The starting design was a 125-residue nanobody set against a bacterial toxin, or possibly one domain of it.

Target sequence: MKSKIIYRFDPEKNTLLINKRGISFEEIISILEATGPIDVISHPNIKKYPKQEMYVIEIDSYIYLVPFVREKNSIFLKTVFPSRKATKKYLSEVIKYV

Starting nanobody: EVQLLESGGGLVQPGGSLRLSCAASGRTSRIYAMGWFRQAPGKGREFVATIRWSYGYTYYGDSVKGRFTISRDNSKNTAYLQMNSLRAEDTAVYYCAAAEYPYGLAREPDEYDYWGQGTQVTVSS

Predicted starting complex, target first:
Amino acid sequence: MKSKIIYRFDPEKNTLLINKRGISFEEIISILEATGPIDVISHPNIKKYPKQEMYVIEIDSYIYLVPFVREKNSIFLKTVFPSRKATKKYLSEVIKYV
Amino acid sequence: EVQLLESGGGLVQPGGSLRLSCAASGRTSRIYAMGWFRQAPGKGREFVATIRWSYGYTYYGDSVKGRFTISRDNSKNTAYLQMNSLRAEDTAVYYCAAAEYPYGLAREPDEYDYWGQGTQVTVSS
Repeated sequence: MKSKIIYRFDPEKNTLLINKRGISFEEIISILEATGPIDVISHPNIKKYPKQEMYVIEIDSYIYLVPFVREKNSIFLKTVFPSRKATKKYLSEVIKYV
Repeated sequence: EVQLLESGGGLVQPGGSLRLSCAASGRTSRIYAMGWFRQAPGKGREFVATIRWSYGYTYYGDSVKGRFTISRDNSKNTAYLQMNSLRAEDTAVYYCAAAEYPYGLAREPDEYDYWGQGTQVTVSS
């Protein structure tokens, strides 16, 4: 049986994200732990980011992509950015089941 | 945890169809994804299909894409695998699996926390 996921991040990057976007990795982790991501997808730029996958997360009716790399016992979150393309794909018809 | 019970396996002719079911019981409220894997004699477990439990997004292994369809009925805590256009190489024990945590794309066995006992599918004339 696997342990609960441990999330890690760079504190300096977190400060930049708070200042730039008003979003912290702590907020992202809270969402991941409470409801989980909508989806997990491959990073579209495989050439530049061959080992990165991304969580698909909704915040305030917009989709944010959260690139991460899998470590042995943890997930390292790299950054977070909004995506108009993903917002169209994932929020054009959202049906949540219990 | 979570207990998984597969059903629907059997013997079928090439070109035929089968529908597998996987009923989940126990603490099912935190299931992130359900998947199907298969294992032919002398081989490792091969990824077949996975579905994100809450939102329904599906992904398939290359060898079955276009022929197999994964679906779910959350009211019954059950995942289904509709297998059409069956071929001899689809012969295997099919395992249902459930992931509680989103470790990755859910295409690898080590991303799944709970496993069923398997159901045999044999495609033969």

Residues are numbered sequentially along each chain, not by an antibody scheme. Every structure and binding outcome here was computed, and none was measured.

The nanobody sat on target residues 37 to 41, a stretch that is mostly strand. Y32 of its CDR1 lay against target P37 and V40, while R52 and Y59 of CDR2 held target D39. CDR3 reached across to target I5, E53 and R70. Each variant was built on the running best, initially this design, and compared with it.

## Variant 1: Y57R

Y57R replaced a CDR2 tyrosine that rested against target Y90. The variant showed far poorer predicted binding, and the model could not place it reliably. A flexible, charged arginine was probably a poor substitute for ring-to-ring packing.

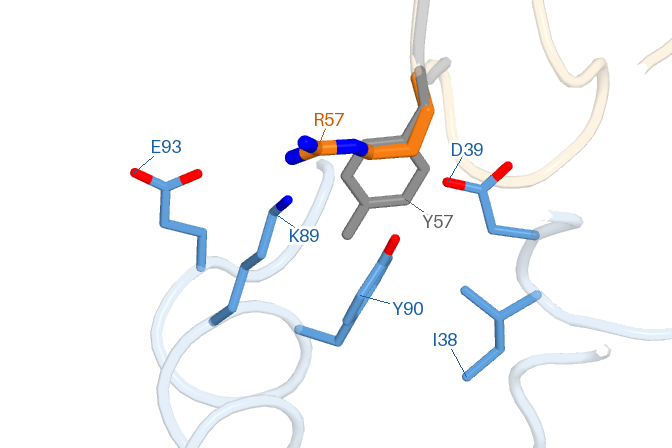
Y57R near target I38, D39 and Y90, with the old side chain gray, the new one orange and target residues blue. In every panel, a dashed line is a polar contact in that particular model; some don't hold up in repeat predictions, and the text doesn't count them.

## Variant 2: D110Q

In CDR3, D110 formed a salt bridge with target R70 and a backbone hydrogen bond to target K2. The D110Q variant was expected to bind about as well as the running best, and was not kept. Glutamine retained only the backbone bond, while the backbone of binder Y103 gained one to R70. The salt bridge seemed dispensable.

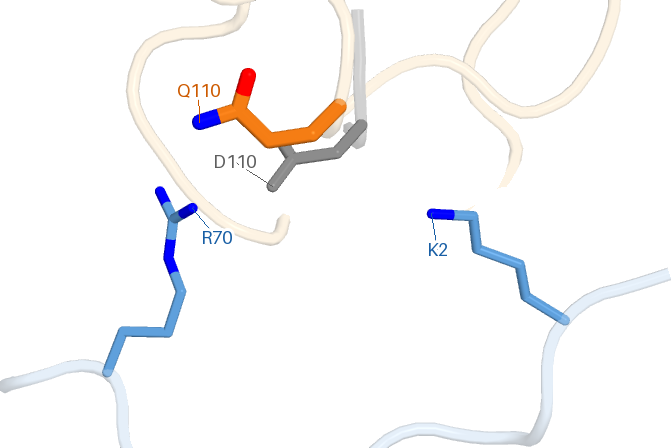
D110Q with target K2 and R70.

## Variant 3: Y32G

Y32G removed the CDR1 ring that covered target P37 and V40 and hydrogen-bonded to the V40 backbone. According to the model, this likely diminished binding severely. No dependable pose emerged, presumably because glycine left that nonpolar patch bare.

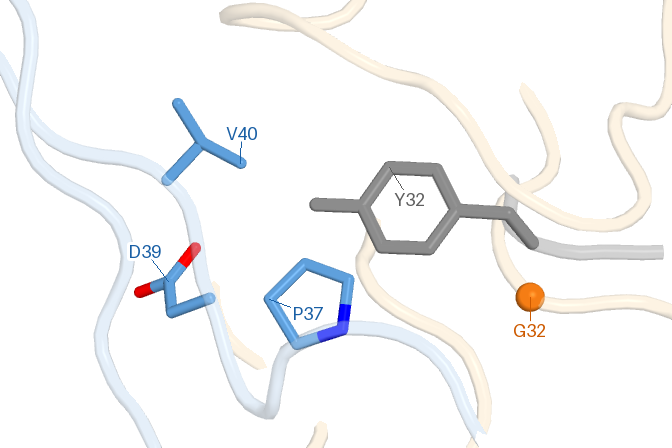
Y32G with target P37, D39 and V40.

## Variant 4: R52T

R52 in CDR2 paired with the charge of target D39 and hydrogen-bonded to the backbone of target V40. Predicted affinity after R52T stood far below that of the running best. The model found no convincing placement. Short, neutral threonine probably could replace neither interaction.

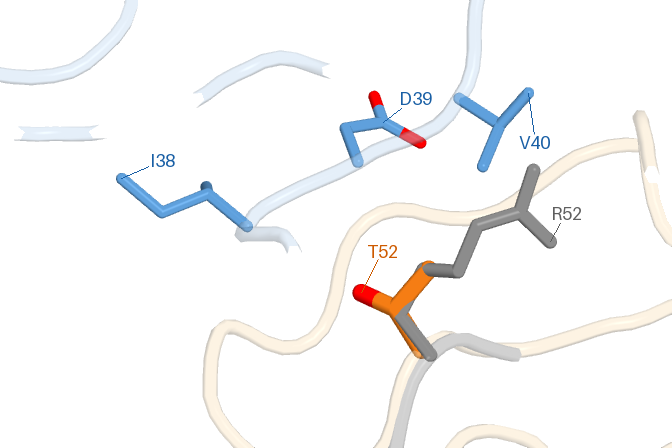
R52T with target I38, D39 and V40.

## Variant 5: S54N

S54N changed a CDR2 serine with no consistent target contact. Its effect was to boost predicted binding, and it became the running best. Asparagine only brushed target T35 and K96. Elsewhere, binder D113 gained a salt bridge to target K2, while binder Y103 and D110 let go of that lysine. These small shifts do not clearly explain the gain.

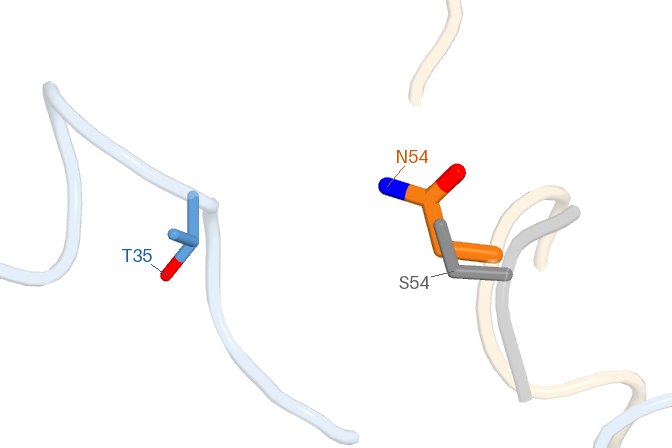
S54N with target T35.

## Variant 6: Y32W

Y32W altered the CDR1 tyrosine lying on target P37 and V40. With it in place, the binder outperformed the running best in the prediction, so S54N+Y32W was carried forward. Tryptophan kept both contacts and added a hydrogen bond to the P37 backbone. Together with the glycine result, this suggested that the patch favors a broad ring, here one with a well-placed hydrogen-bond donor.

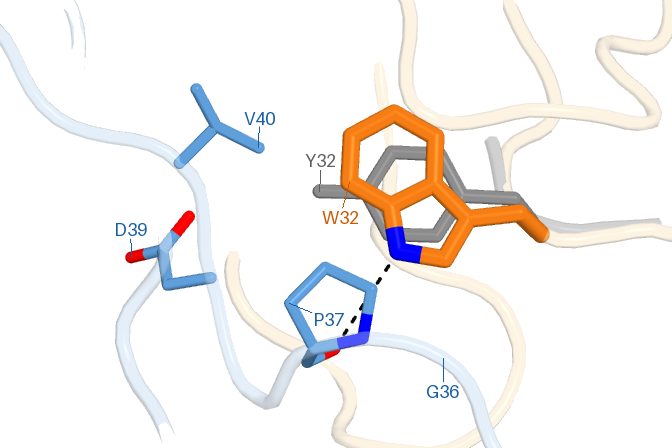
Y32W with target G36, P37, D39 and V40.

## Variant 7: Y59F

Y59 in CDR2 leaned on target D39 and hydrogen-bonded to it. The Y59F variant showed poorer predicted binding. Phenylalanine made no lasting contact, binder D110 lost its salt bridge, and binder E111 came near the like-charged target E53. The missing hydroxyl had probably secured the ring against D39.

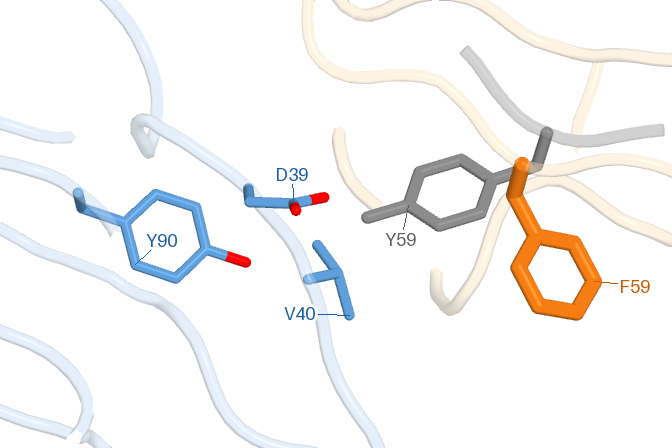
Y59F with target D39, V40 and Y90.

## Variant 8: G56D

G56D introduced an acid at a CDR2 glycine that had no regular target contact. The variant was expected to bind far less tightly than the running best, and yielded no trustworthy pose. Contacts offer no explanation, though the loop may need a backbone shape that glycine adopts easily.

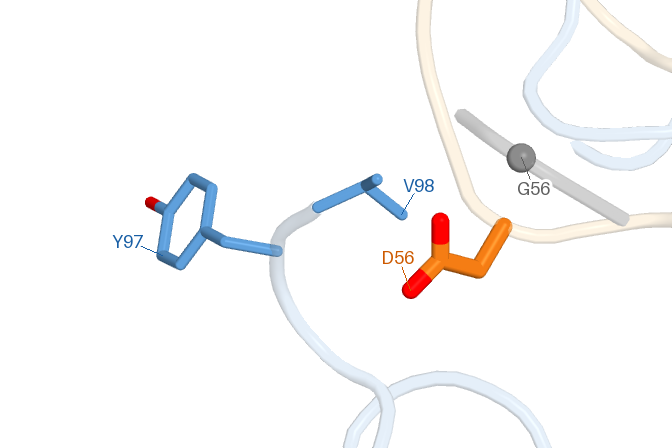
G56D laid onto the earlier design's pose, with target Y97 and V98.

## Variant 9: D110N

D110 of the binder now held target R70 through both a salt bridge and a backbone hydrogen bond. The model indicated that D110N likely had little effect on binding, and it was not adopted. Asparagine preserved the backbone bond, while binder Y55 slipped off target P37. As with glutamine, the charge appeared optional.

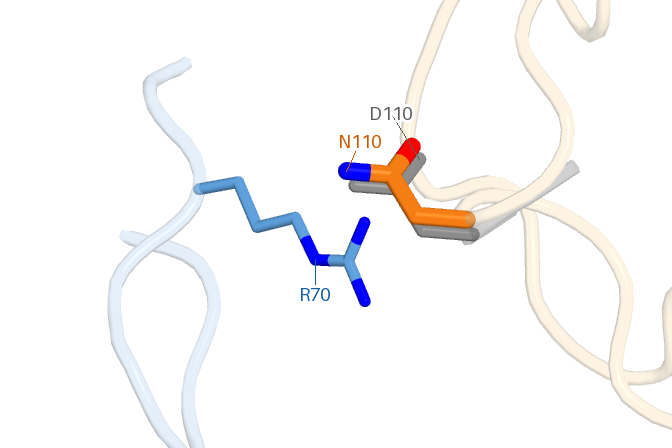
D110N with target R70.

## Variant 10: G104A

G104A added a methyl group where CDR3 just grazed target V40, E53 and F68. Computed affinity afterward stood far below that of the running best. Alanine still skimmed V40 and E53, but the pose shifted, and although some contacts formed elsewhere, binder D110 lost both links to target R70. Either space or backbone geometry seemed to require glycine.

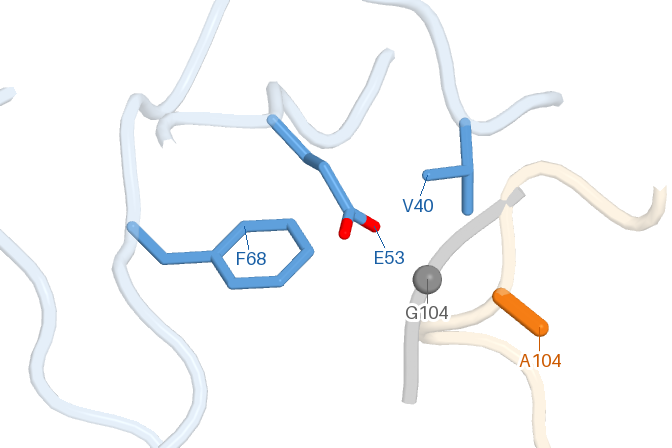
G104A with target V40, E53 and F68.

## Variant 11: G104R

G104R put a long, positive side chain on the same glycine, beside target V40, E53 and F68. This sharply reduced predicted binding and left the pose uncertain. Any attraction to E53 was apparently insufficient at a position that had not accommodated even alanine.

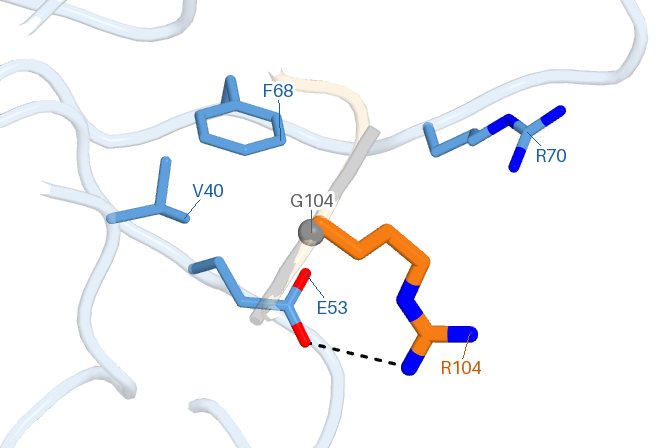
G104R with target V40, E53, F68 and R70.

## Variant 12: L105F

L105 in CDR3 nestled against target V40, I41 and E53. With L105F in place, the binder underperformed the running best by a wide predicted margin. Phenylalanine kept those contacts, reached target S42 and made a backbone hydrogen bond to E53, but binder E111 also approached E53. That repulsion, or an awkward fit of the ring, may have outweighed the additions.

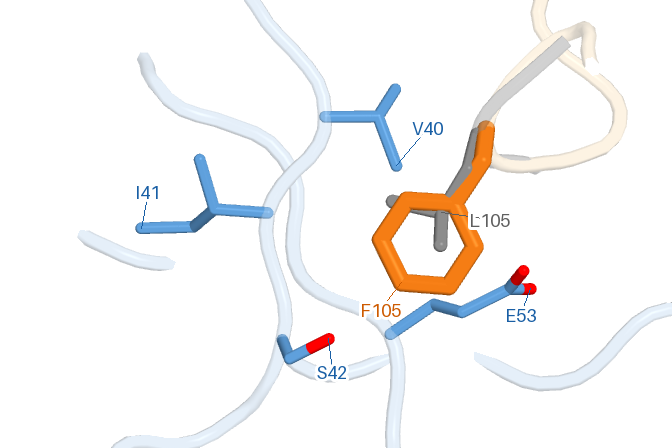
L105F with target V40, I41, S42 and E53.

## Variant 13: D113T

D113T replaced the CDR3 aspartate that lay against target K2 in a salt bridge. The variant showed essentially unchanged predicted binding and was set aside. Threonine touched target M1 instead, and binder Y101 and P102 gained packing on target residues 3 to 5, while a few other contacts lapsed. This end of the target seemed to accept alternative arrangements.

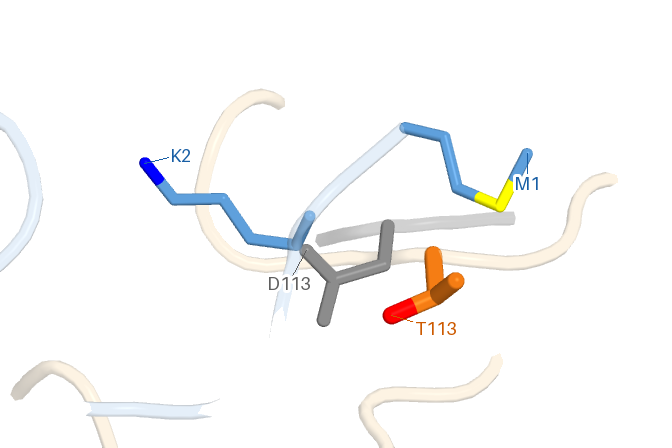
D113T with target M1 and K2.

## Variant 14: L105N

L105N placed a polar amide where the CDR3 leucine met target V40, I41 and E53. The variant was expected to bind less tightly than the running best. Asparagine hydrogen-bonded to E53 but gave up V40 and I41. Taken with phenylalanine, this suggested a site suited to a nonpolar side chain of leucine's size and shape.

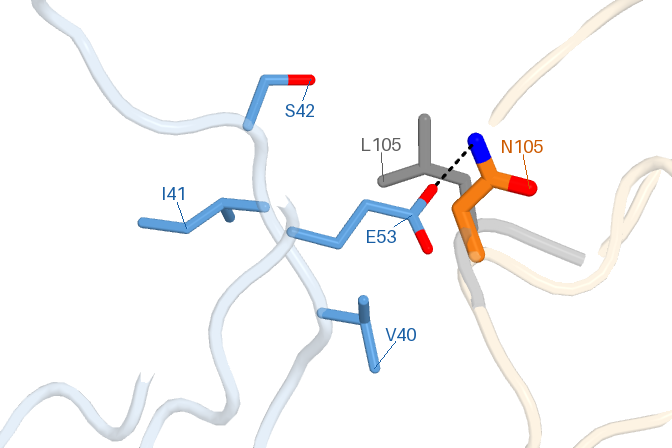
L105N with target V40, I41, S42 and E53.

## Variant 15: Y103K

Y103 in CDR3 lay against target I5 and R70. By the model's account, Y103K likely diminished binding. Lysine reached both residues but brought its positive charge close to R70, and binder D110 lost its backbone bond there. Repulsion and the loss of the ring may both have contributed.

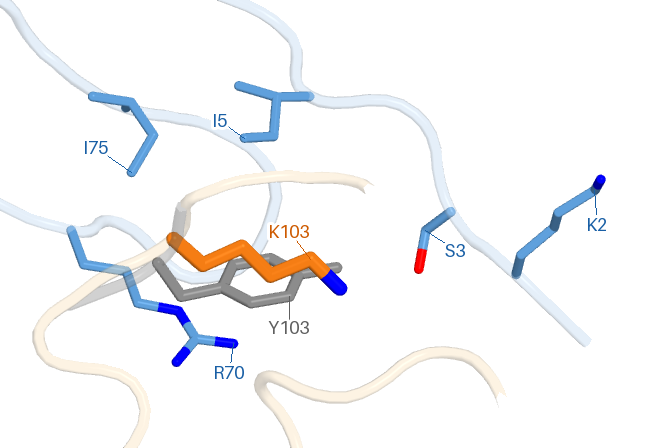
Y103K with target K2, S3, I5, R70 and I75.

## Variant 16: Y101R

Y101R exchanged a CDR3 ring that rested on target I5. Predicted affinity after the substitution stood below that of the running best. Arginine touched I5 and also target K2, while binder Y55 and D110 each lost a contact. A positive side chain was perhaps unwelcome along this lysine-rich segment.

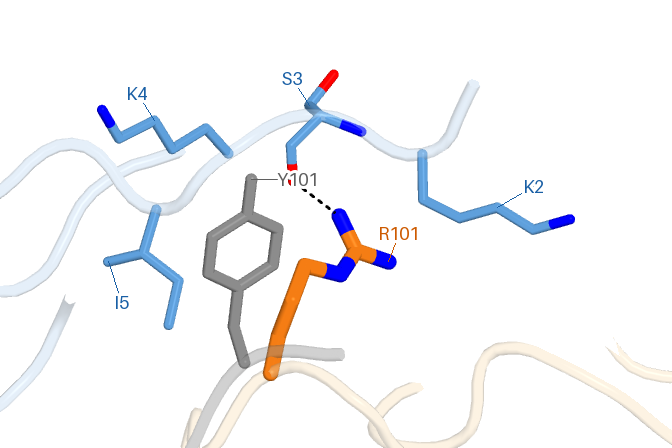
Y101R with target K2, S3, K4 and I5.

## Variant 17: Y103V

Y103V put a small, branched side chain in place of the CDR3 ring on target I5 and R70. Its effect was to reduce computed binding. Valine kept both partners and added target I75, but binder Y55 and Y57 lost packing on target P37 and I38, respectively, as they had with lysine. Since an uncharged replacement also fell short, the ring itself probably mattered.

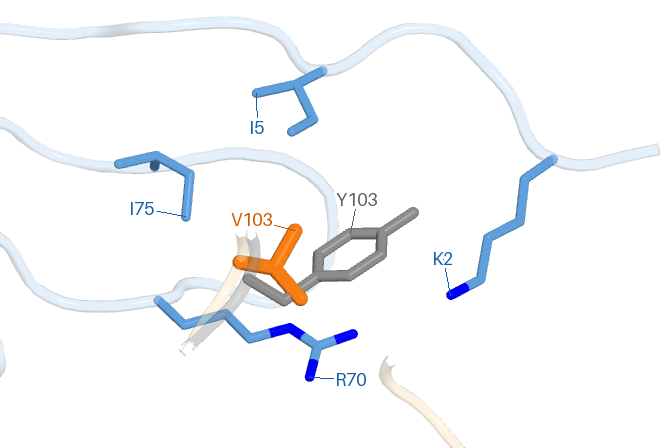
Y103V with target K2, I5, R70 and I75.

## Variant 18: D110E

D110E lengthened the CDR3 acid that held target R70 by a salt bridge and a backbone hydrogen bond. With it in place, the binder was predicted to underperform the running best. Glutamate's backbone bonded to target K2 instead, binder E111 took over the salt bridge, and binder Y103 traded its packing on R70 for a backbone bond. Both amides had been tolerated, so a misplaced charge may have cost more than an absent one.

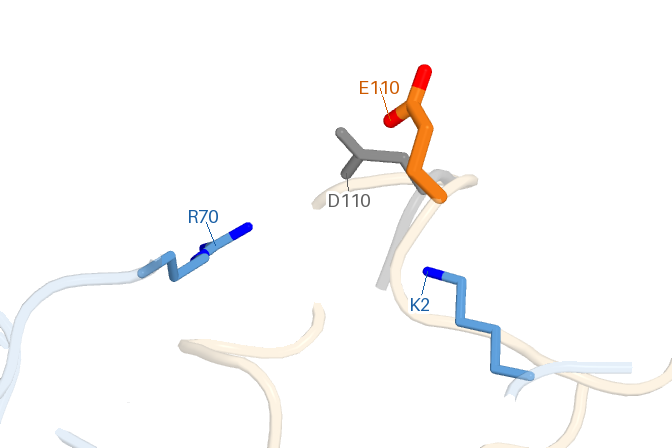
D110E with target K2 and R70.

## The final design and its target

The best design overall was S54N+Y32W. It was predicted to bind far better than the start, with moderate confidence in the modelled interface.

Final nanobody: EVQLLESGGGLVQPGGSLRLSCAASGRTSRIWAMGWFRQAPGKGREFVATIRWNYGYTYYGDSVKGRFTISRDNSKNTAYLQMNSLRAEDTAVYYCAAAEYPYGLAREPDEYDYWGQGTQVTVSS

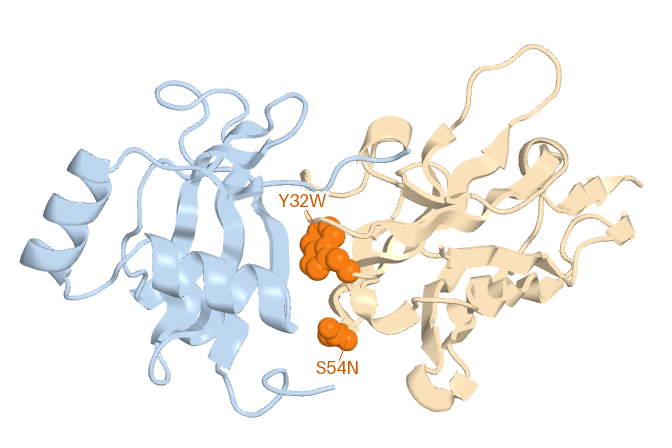
The final complex, with the target pale blue, the binder pale orange and the side chains that differ from the start as orange spheres.

The predictions favored a binder anchored on target P37 to I41. That meant a large ring at binder position 32, preferably tryptophan, over P37 and V40, with binder R52 and the hydroxyl of Y59 holding target D39. They also favored tyrosine at binder 57 against target I38, Y90 and I95, leucine at 105 against target V40 and I41, and tyrosines at 101 and 103 on target I5. Asparagine was preferred to serine at 54, for unclear reasons, while the acids at 110 and 113 could each be made neutral at little predicted cost.

The changes to avoid, by these predictions, were side chains at binder glycines 56 and 104, positive residues in place of tyrosines 57, 101 and 103, a bulky or polar residue at 105, and glutamate at 110. Extra contacts alone did not reliably improve predicted binding.